Substitutions in a Minibinder Against a DUF2795 Protein

The target is a DUF2795 domain-containing protein from Halobacteriales, possibly a single domain of it. Its binding site is largely helical, with a hydrophobic patch bordered by polar and charged residues.

Target sequence: MRITETRQLFTESCEYPTDAATVADRVGDVEIEAPTGDTTTVETVLARSNVGTYESADDVYTALMGNLDDSFIGLKYYDDRGDNQPHPHRNWH

Starting minibinder: SFIIRMLKEIAEDPGASRKTIYMALRMSLRELKRNEEEGIYSKKEVEELRDLAIRFLEILEAN

A model of the two together, with the target as the first chain:
Amino acid sequence: MRITETRQLFTESCEYPTDAATVADRVGDVEIEAPTGDTTTVETVLARSNVGTYESADDVYTALMGNLDDSFIGLKYYDDRGDNQPHPHRNWH
Amino acid sequence: SFIIRMLKEIAEDPGASRKTIYMALRMSLRELKRNEEEGIYSKKEVEELRDLAIRFLEILEAN
Repeated sequence: MRITETRQLFTESCEYPTDAATVADRVGDVEIEAPTGDTTTVETVLARSNVGTYESADDVYTALMGNLDDSFIGLKYYDDRGDNQPHPHRNWH
Repeated sequence: SFIIRMLKEIAEDPGASRKTIYMALRMSLRELKRNEEEGIYSKKEVEELRDLAIRFLEILEAN
């Protein structure tokens, strides 16, 4: 499932207000696919969150997005690699 | 806030590179996490950051 699709999942699968344990029980096993093709689960990401209760699906989705790992988004490829250096010769797509 | 204004400008810039969009996405996500820990944004600002992150993800996935 793409990250942008999880908002509807949270809307359809839970009644609000709810808590983190209930969300993990209902949809924690759902896999999320990064643009890089890497996968994680809803419960893996939400376990990093400091938020224990949610008033809406939007609150769950916000917590999900705020707790995605940097490497999951592929950001490690930009901050240490030379191909994103400013120089006059570029061969990138 | 200044960060949100900057991210909005990037989202509205048709000339923004994919690298710039990835950076903006990362910043949006990091601010959401920071707010979770520190409570520095209003509810409206959190909604704006979330919507910006969605928009950046959609740009990157659309090719």

The 63-residue binder meets the site through its second and third helices. Every structure and binding effect described here is computed, not measured. Each variant is made from the best design so far, called the reference, and compared with it. Residues belong to the binder unless marked as the target's.

(1) In Y22L+E47R, the original Y22 rests against target L75, while E47 has no stable contact. This variant is predicted to bind more tightly than the starting design and becomes the reference. L22 packs against target G74 and Y77, and R47 stays free. The smaller side chain may fit this edge better, although neither substitution is tested alone.

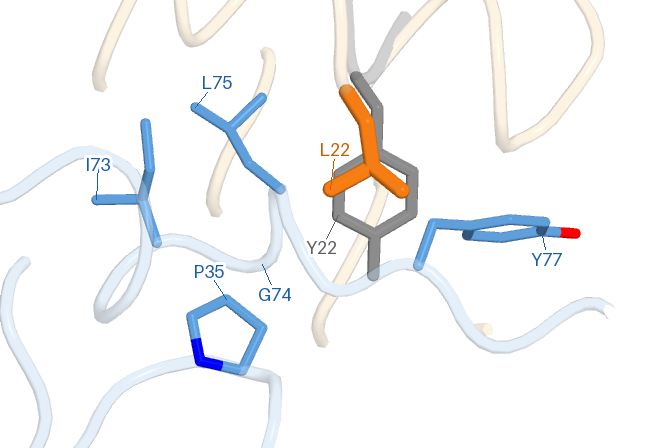
Y22L near target G74, L75 and Y77, with the old side chain gray, the new one orange and target residues blue. The close-ups each come from a single predicted structure, whose polar contacts are dashed; the description keeps to bonds found in a majority of the models.

(2) I4E+K19R changes two residues without lasting target contacts. The predicted effect on binding is neutral, and the reference stands. R19 reaches target Y78 and E4 touches nothing, so the added contact brings no evident net benefit.

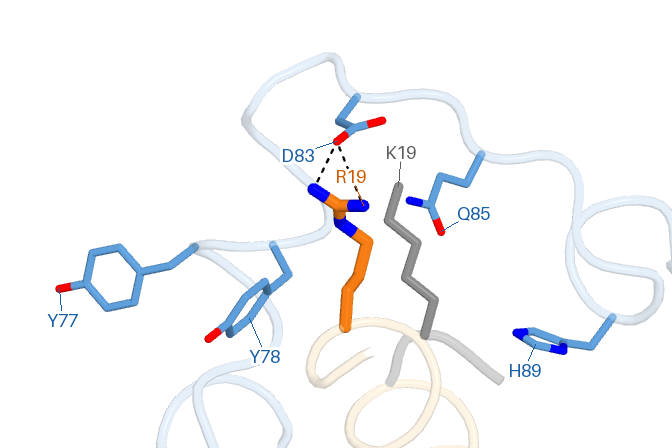
K19R near target Y77 and Y78.

(3) K33H+R50Y alters two polar anchors. K33 hydrogen-bonds to target N67 and the target R48 backbone. R50 forms a salt bridge with target D58, hydrogen-bonds to target T62 and packs against target Y61, close to the like-charged target R7. The pair is predicted to weaken binding greatly. H33 keeps target N67 but trades the backbone bond for one to target G66. Y50 hydrogen-bonds to target D58 and loses target T62. The rings may lack the reach and flexibility of the originals.

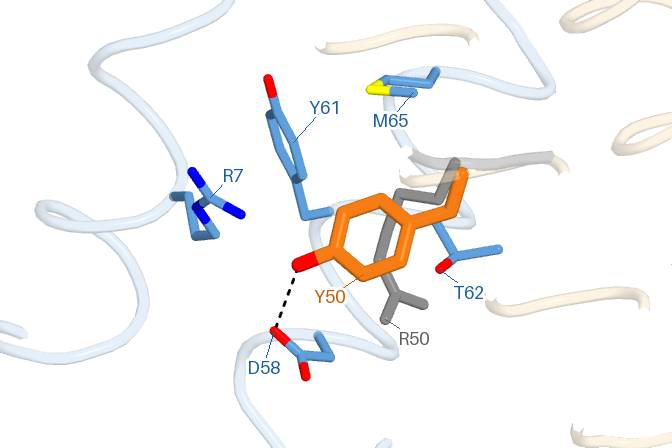
R50Y among target R7, D58, Y61 and T62.

(4) In R5Y+K19R+L57F, only L57 starts with steady contacts, against target I3, T4 and P35. The variant is predicted to bind more tightly and becomes the reference. F57 keeps those partners and adds target M65, L68 and I73, probably filling the hydrophobic patch more completely. Y5 remains free, but R19 packs against target Y78 and forms a salt bridge with target D80, so the credit may be shared.

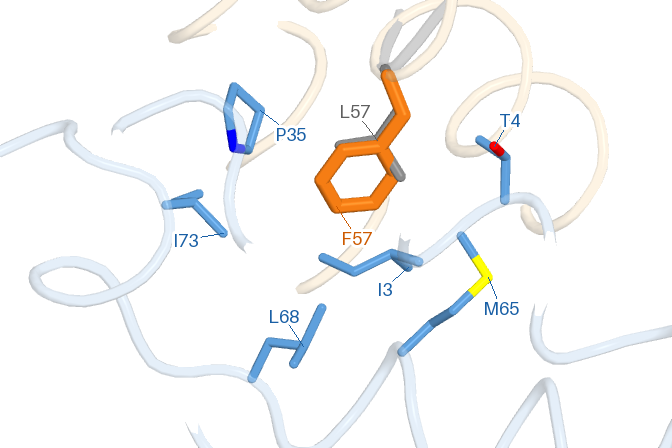
L57F among target I3, P35, M65, L68 and I73.

(5) D13A+I40V changes two loop residues that make no steady target contact. The computed effect is a reduction in binding. Neither new residue engages the target, yet the binder shifts, separating L25 from target I73 and L29 from target L68, while R50 gains a salt bridge with target D59. The loops may help position the helices.

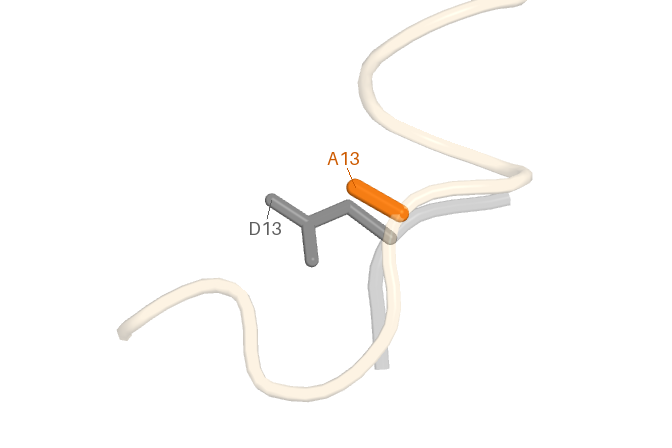
D13A in the superimposed binders, with no target residue near enough to draw.

(6) L32P+E37L+R50Q replaces L32, which grazes target T62, M65 and G66, E37, which grazes target N50, and R50, the partner of target D58 and T62. Together they are predicted to weaken binding severely, and no reliable binding mode emerges. Proline probably disrupts the second helix, though the other substitutions may contribute.

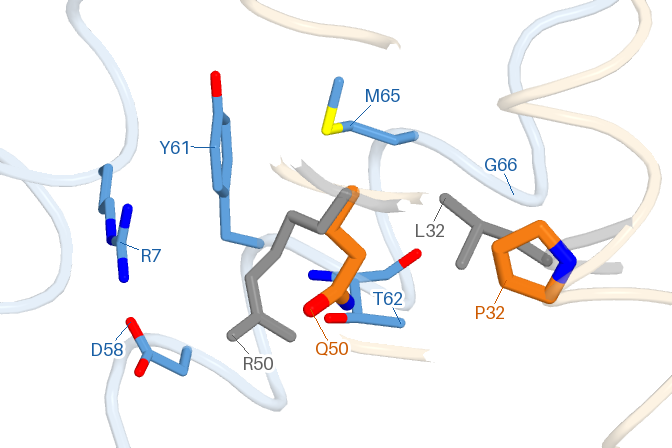
R50Q and L32P, superimposed near target D58, T62, M65 and G66.

(7) I10L+R50H changes the noncontacting I10 and removes the arginine paired with target D58. The variant is predicted to bind far less tightly. L10 stays clear of the target, and H50 only brushes target D58, Y61, T62 and M65. In this setting, histidine apparently fails to replace the lost salt bridge and hydrogen bond.

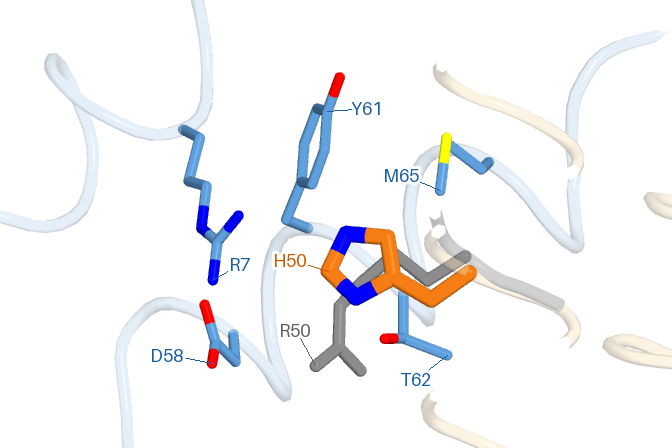
R50H near target D58, Y61, T62 and M65.

(8) In A53E+E61D, the original A53 lightly touches target M65, and E61 lies against target R2. The predicted effect is a large reduction in binding, with no dependable placement of the binder. Glutamate may force bulk and charge against the hydrophobic patch, while the shorter aspartate may fall short of target R2.

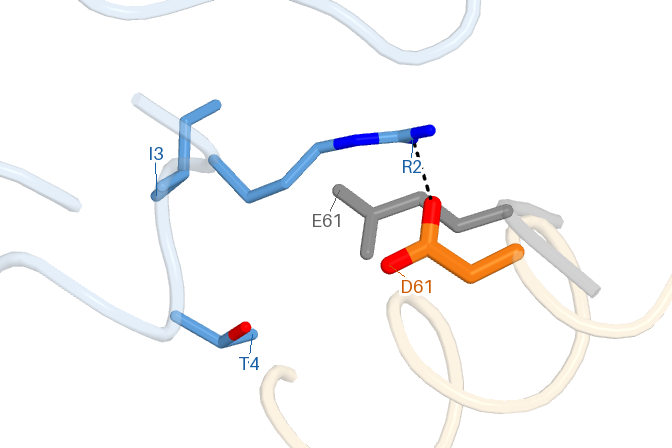
E61D beside target R2, I3 and T4.

(9) E12N+R50H replaces E12, which has no stable contact, and R50, which bonds to target D58 and T62. The pair is predicted to weaken binding sharply. The modelled complex is too uncertain to assign contacts or to separate the two effects.

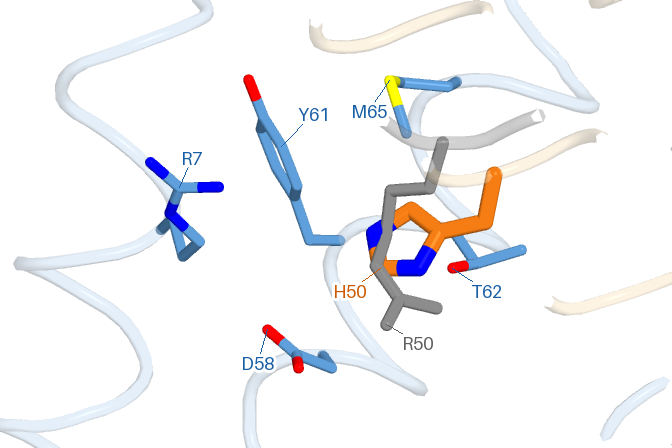
R50H near target R7, D58 and T62.

(10) R18F+R47H changes R18, which just reaches target P35, and the noncontacting R47. The variant is predicted to bind less tightly. F18 packs against target Y78 and H47 stays free, but the binder shifts. L25 and L29 lose target I73, and L29 also loses target L68. A peripheral aromatic contact seems a poor exchange for this central packing.

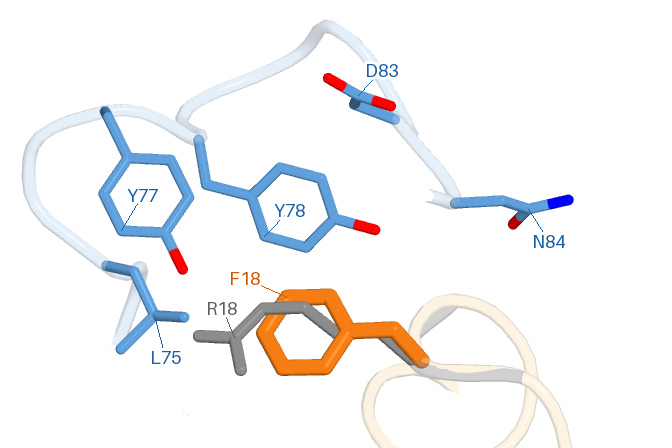
R18F in the superimposed binders, near target L75, Y77 and Y78.

(11) L29E+E37K+F57L involves both L29 and F57, which share target M65, L68 and I73, along with E37, which skims target N50. The computed effect is a large reduction in binding, leaving no credible bound arrangement. Earlier designs accommodate L57, so a charge at hydrophobic position 29 is the likelier cause, though it is not isolated.

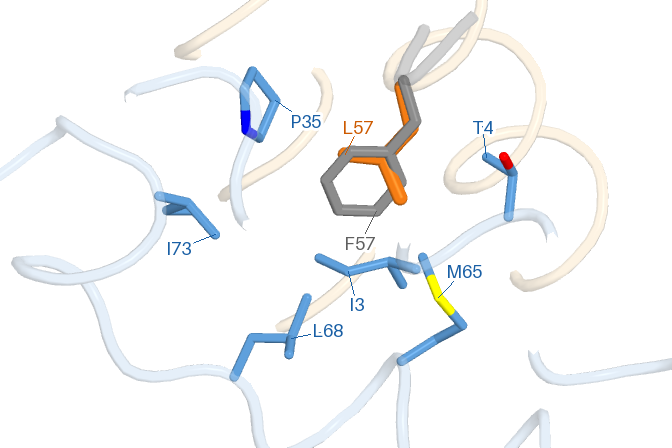
F57L among target I3, M65, L68 and I73.

(12) E36T+R50H removes E36, which hydrogen-bonds to target S49, N67 and the N50 backbone, together with the R50 salt bridge to target D58. The pair is predicted to weaken binding greatly. H50 retains the hydrogen bond to target T62, but T36 only grazes the surface, and K33 loses its bond to the target R48 backbone. Threonine is probably too short to sustain this polar network.

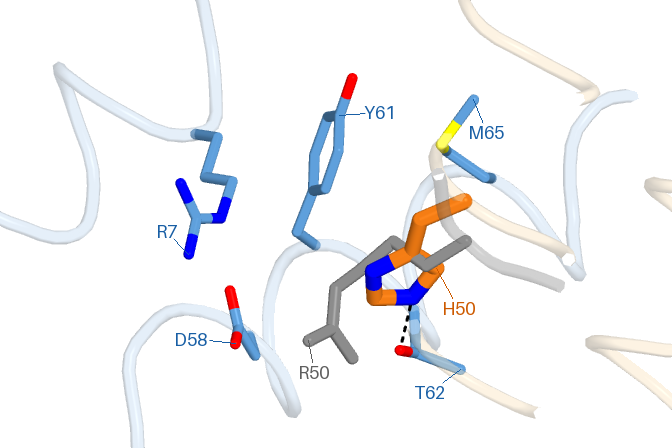
R50H beside target D58, Y61 and T62.

(13) N35H+R50H changes N35, which has no steady contact, and R50, which lies between target R7, D58 and T62. The variant is predicted to bind far more tightly and becomes the reference. H50 packs against target D58 and Y61 and hydrogen-bonds to target T62, which H35 lightly touches. L32 settles against target T62 and M65, and E36 against target A63, while K33 and E36 give up their bonds to the target backbone. Closer packing and reduced repulsion from target R7 may explain the gain. Since R50H fares poorly with three other partners, any benefit appears to depend on context, and N35H is never tested alone.

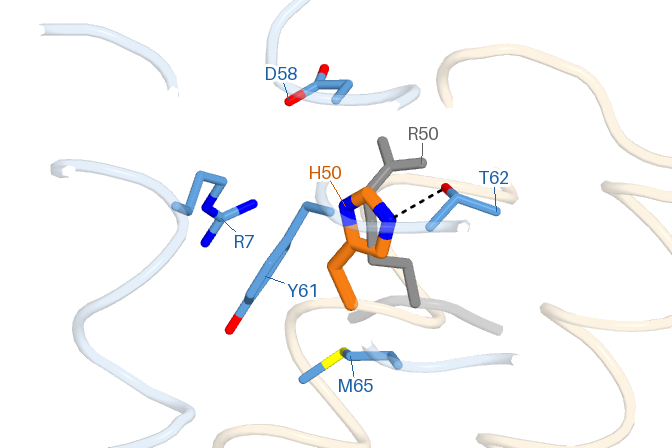
R50H among target R7, D58, Y61 and T62.

(14) In V46I+R47Q, V46 grazes target T62, while R47 in the current reference forms a salt bridge with target D58, near target R7. The predicted effect is a reduction in binding. I46 still only skims target T62, Q47 makes marginal contacts, and F57 loses target M65. The missing salt bridge probably matters now that R50 no longer supplies one.

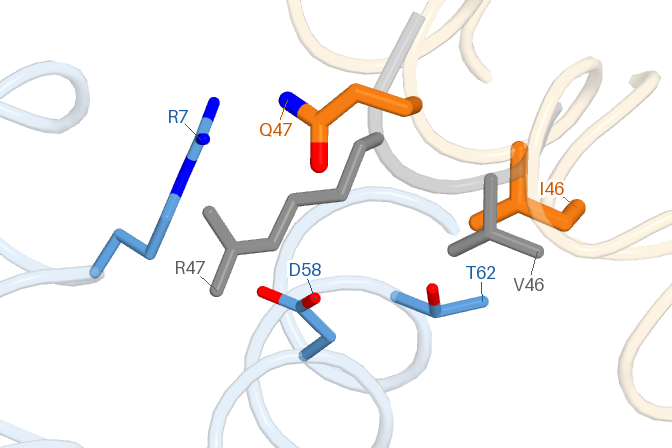
R47Q and V46I near target R7, D58 and T62.

(15) R26V+I54R replaces R26, which forms a salt bridge with target D70 and packs against target L75, and I54, which rests on target T4 and Y61. The pair is predicted to weaken binding substantially. V26 keeps the packing but cannot pair with the acid, and R54 loses target Y61. The salt bridge from D51 to target R7 also disappears. Both substitutions appear to mismatch their surroundings, one removing a useful charge and the other charging a hydrophobic position.

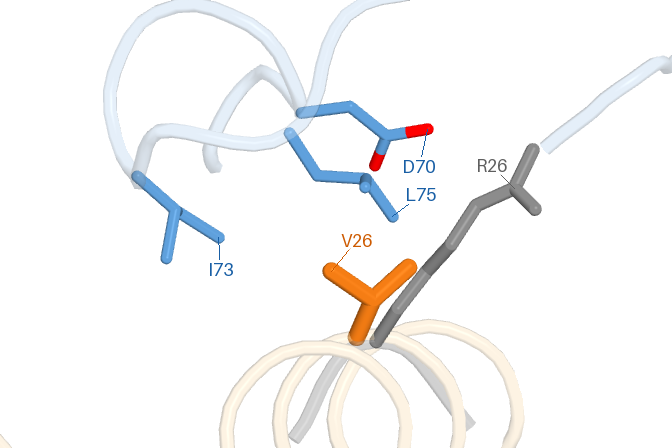
R26V near target D70, I73 and L75.

(16) F2P+L22F+H50R changes the noncontacting F2, L22, which now lies against target Y78, and H50, which hydrogen-bonds to target T62. The variant is predicted to bind far less tightly. P2 stays free, F22 meets target I73, G74 and Y77, and R50 regains its salt bridge with target D58 and its proximity to target R7. L32 loses target T62, and E36 loses target A63. Arginine may undo the closer fit of variant 13, but the other substitutions prevent a firm attribution.

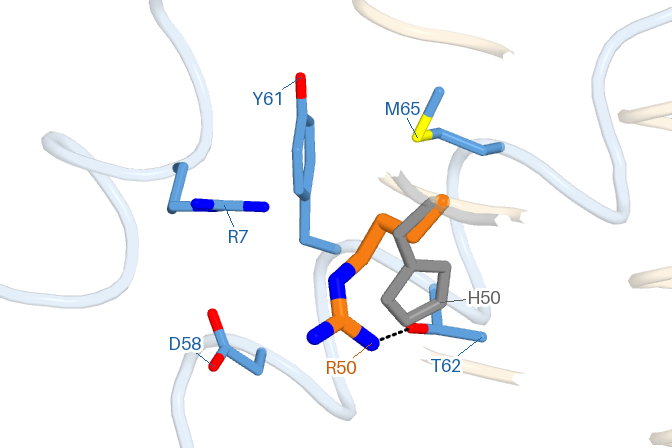
H50R in the superimposed binders, near target R7, D58 and T62.

(17) L29M+R47E alters L29, packed against target M65, L68 and I73, and R47, paired with target D58. The computed effect is a reduction in binding. M29 keeps target L68 and I73, but both it and A53 lose target M65, and E47 has no stable partner. Poorer packing and an acid placed near target D58 may both contribute.

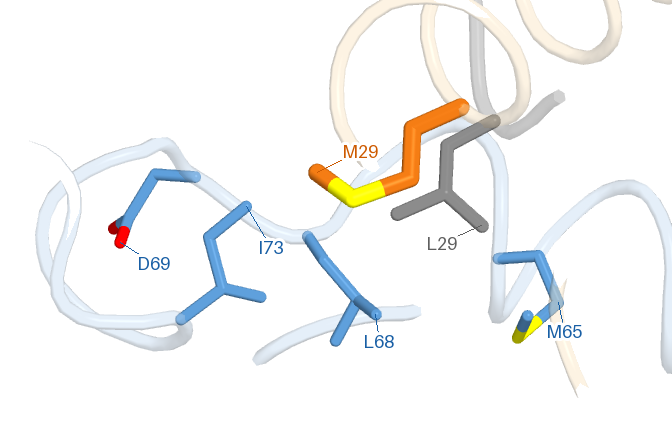
L29M near target M65, L68 and I73.

(18) D51P+L60Y replaces D51, which forms a salt bridge with target R7, and L60, which packs against target P35. The pair is predicted to weaken binding severely, and the binder cannot be placed with confidence. Proline removes the charge and probably distorts the third helix, while tyrosine may crowd its neighbors.

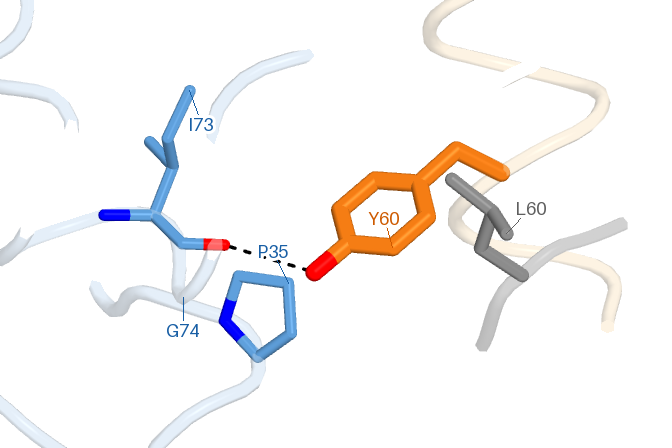
L60Y near target P35, I73 and G74.

The best design is variant 13, which carries R5Y+K19R+Y22L+N35H+E47R+R50H+L57F. It is predicted to bind far more tightly than the starting design, with a confidently modelled interface.

Final minibinder: SFIIYMLKEIAEDPGASRRTILMALRMSLRELKRHEEEGIYSKKEVRELHDLAIRFFEILEAN

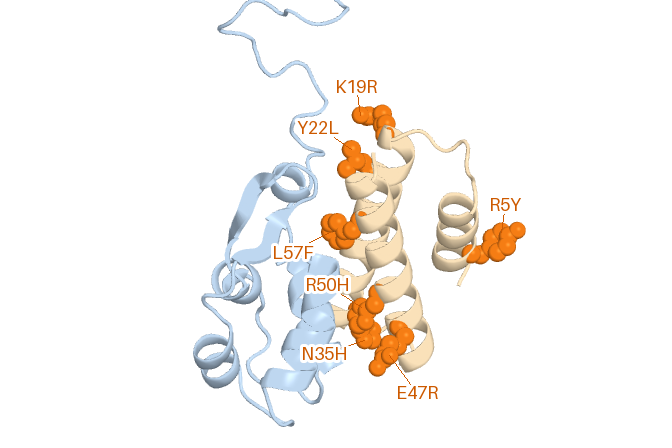
The final complex, with the target pale blue, the binder pale orange and side chains that differ from the start shown as orange spheres.

The predictions favor a hydrophobic center, although no substitution is tested singly. L29 and F57 cover target M65, L68 and I73, supported by L25, L32, a small A53, I54 and L60. At the edge, L22 and R19 meet target Y78.

Around this center, the predictions favor complementary polar side chains with enough reach: R26 and R30 for target D70, R47 for target D58, D51 for target R7, E61 for target R2, and K33 and E36 for target N67, with E36 also bonding to target S49. Position 50 does best as a histidine bonded to target T62 when H35 is also present. Otherwise, the variants keeping arginine fare better.

The predictions disfavor charges at positions 29, 53 and 54, prolines within the contacting helices, shorter side chains at 26, 36 and 61, and changes in the loops or periphery that pull the binder off the hydrophobic patch.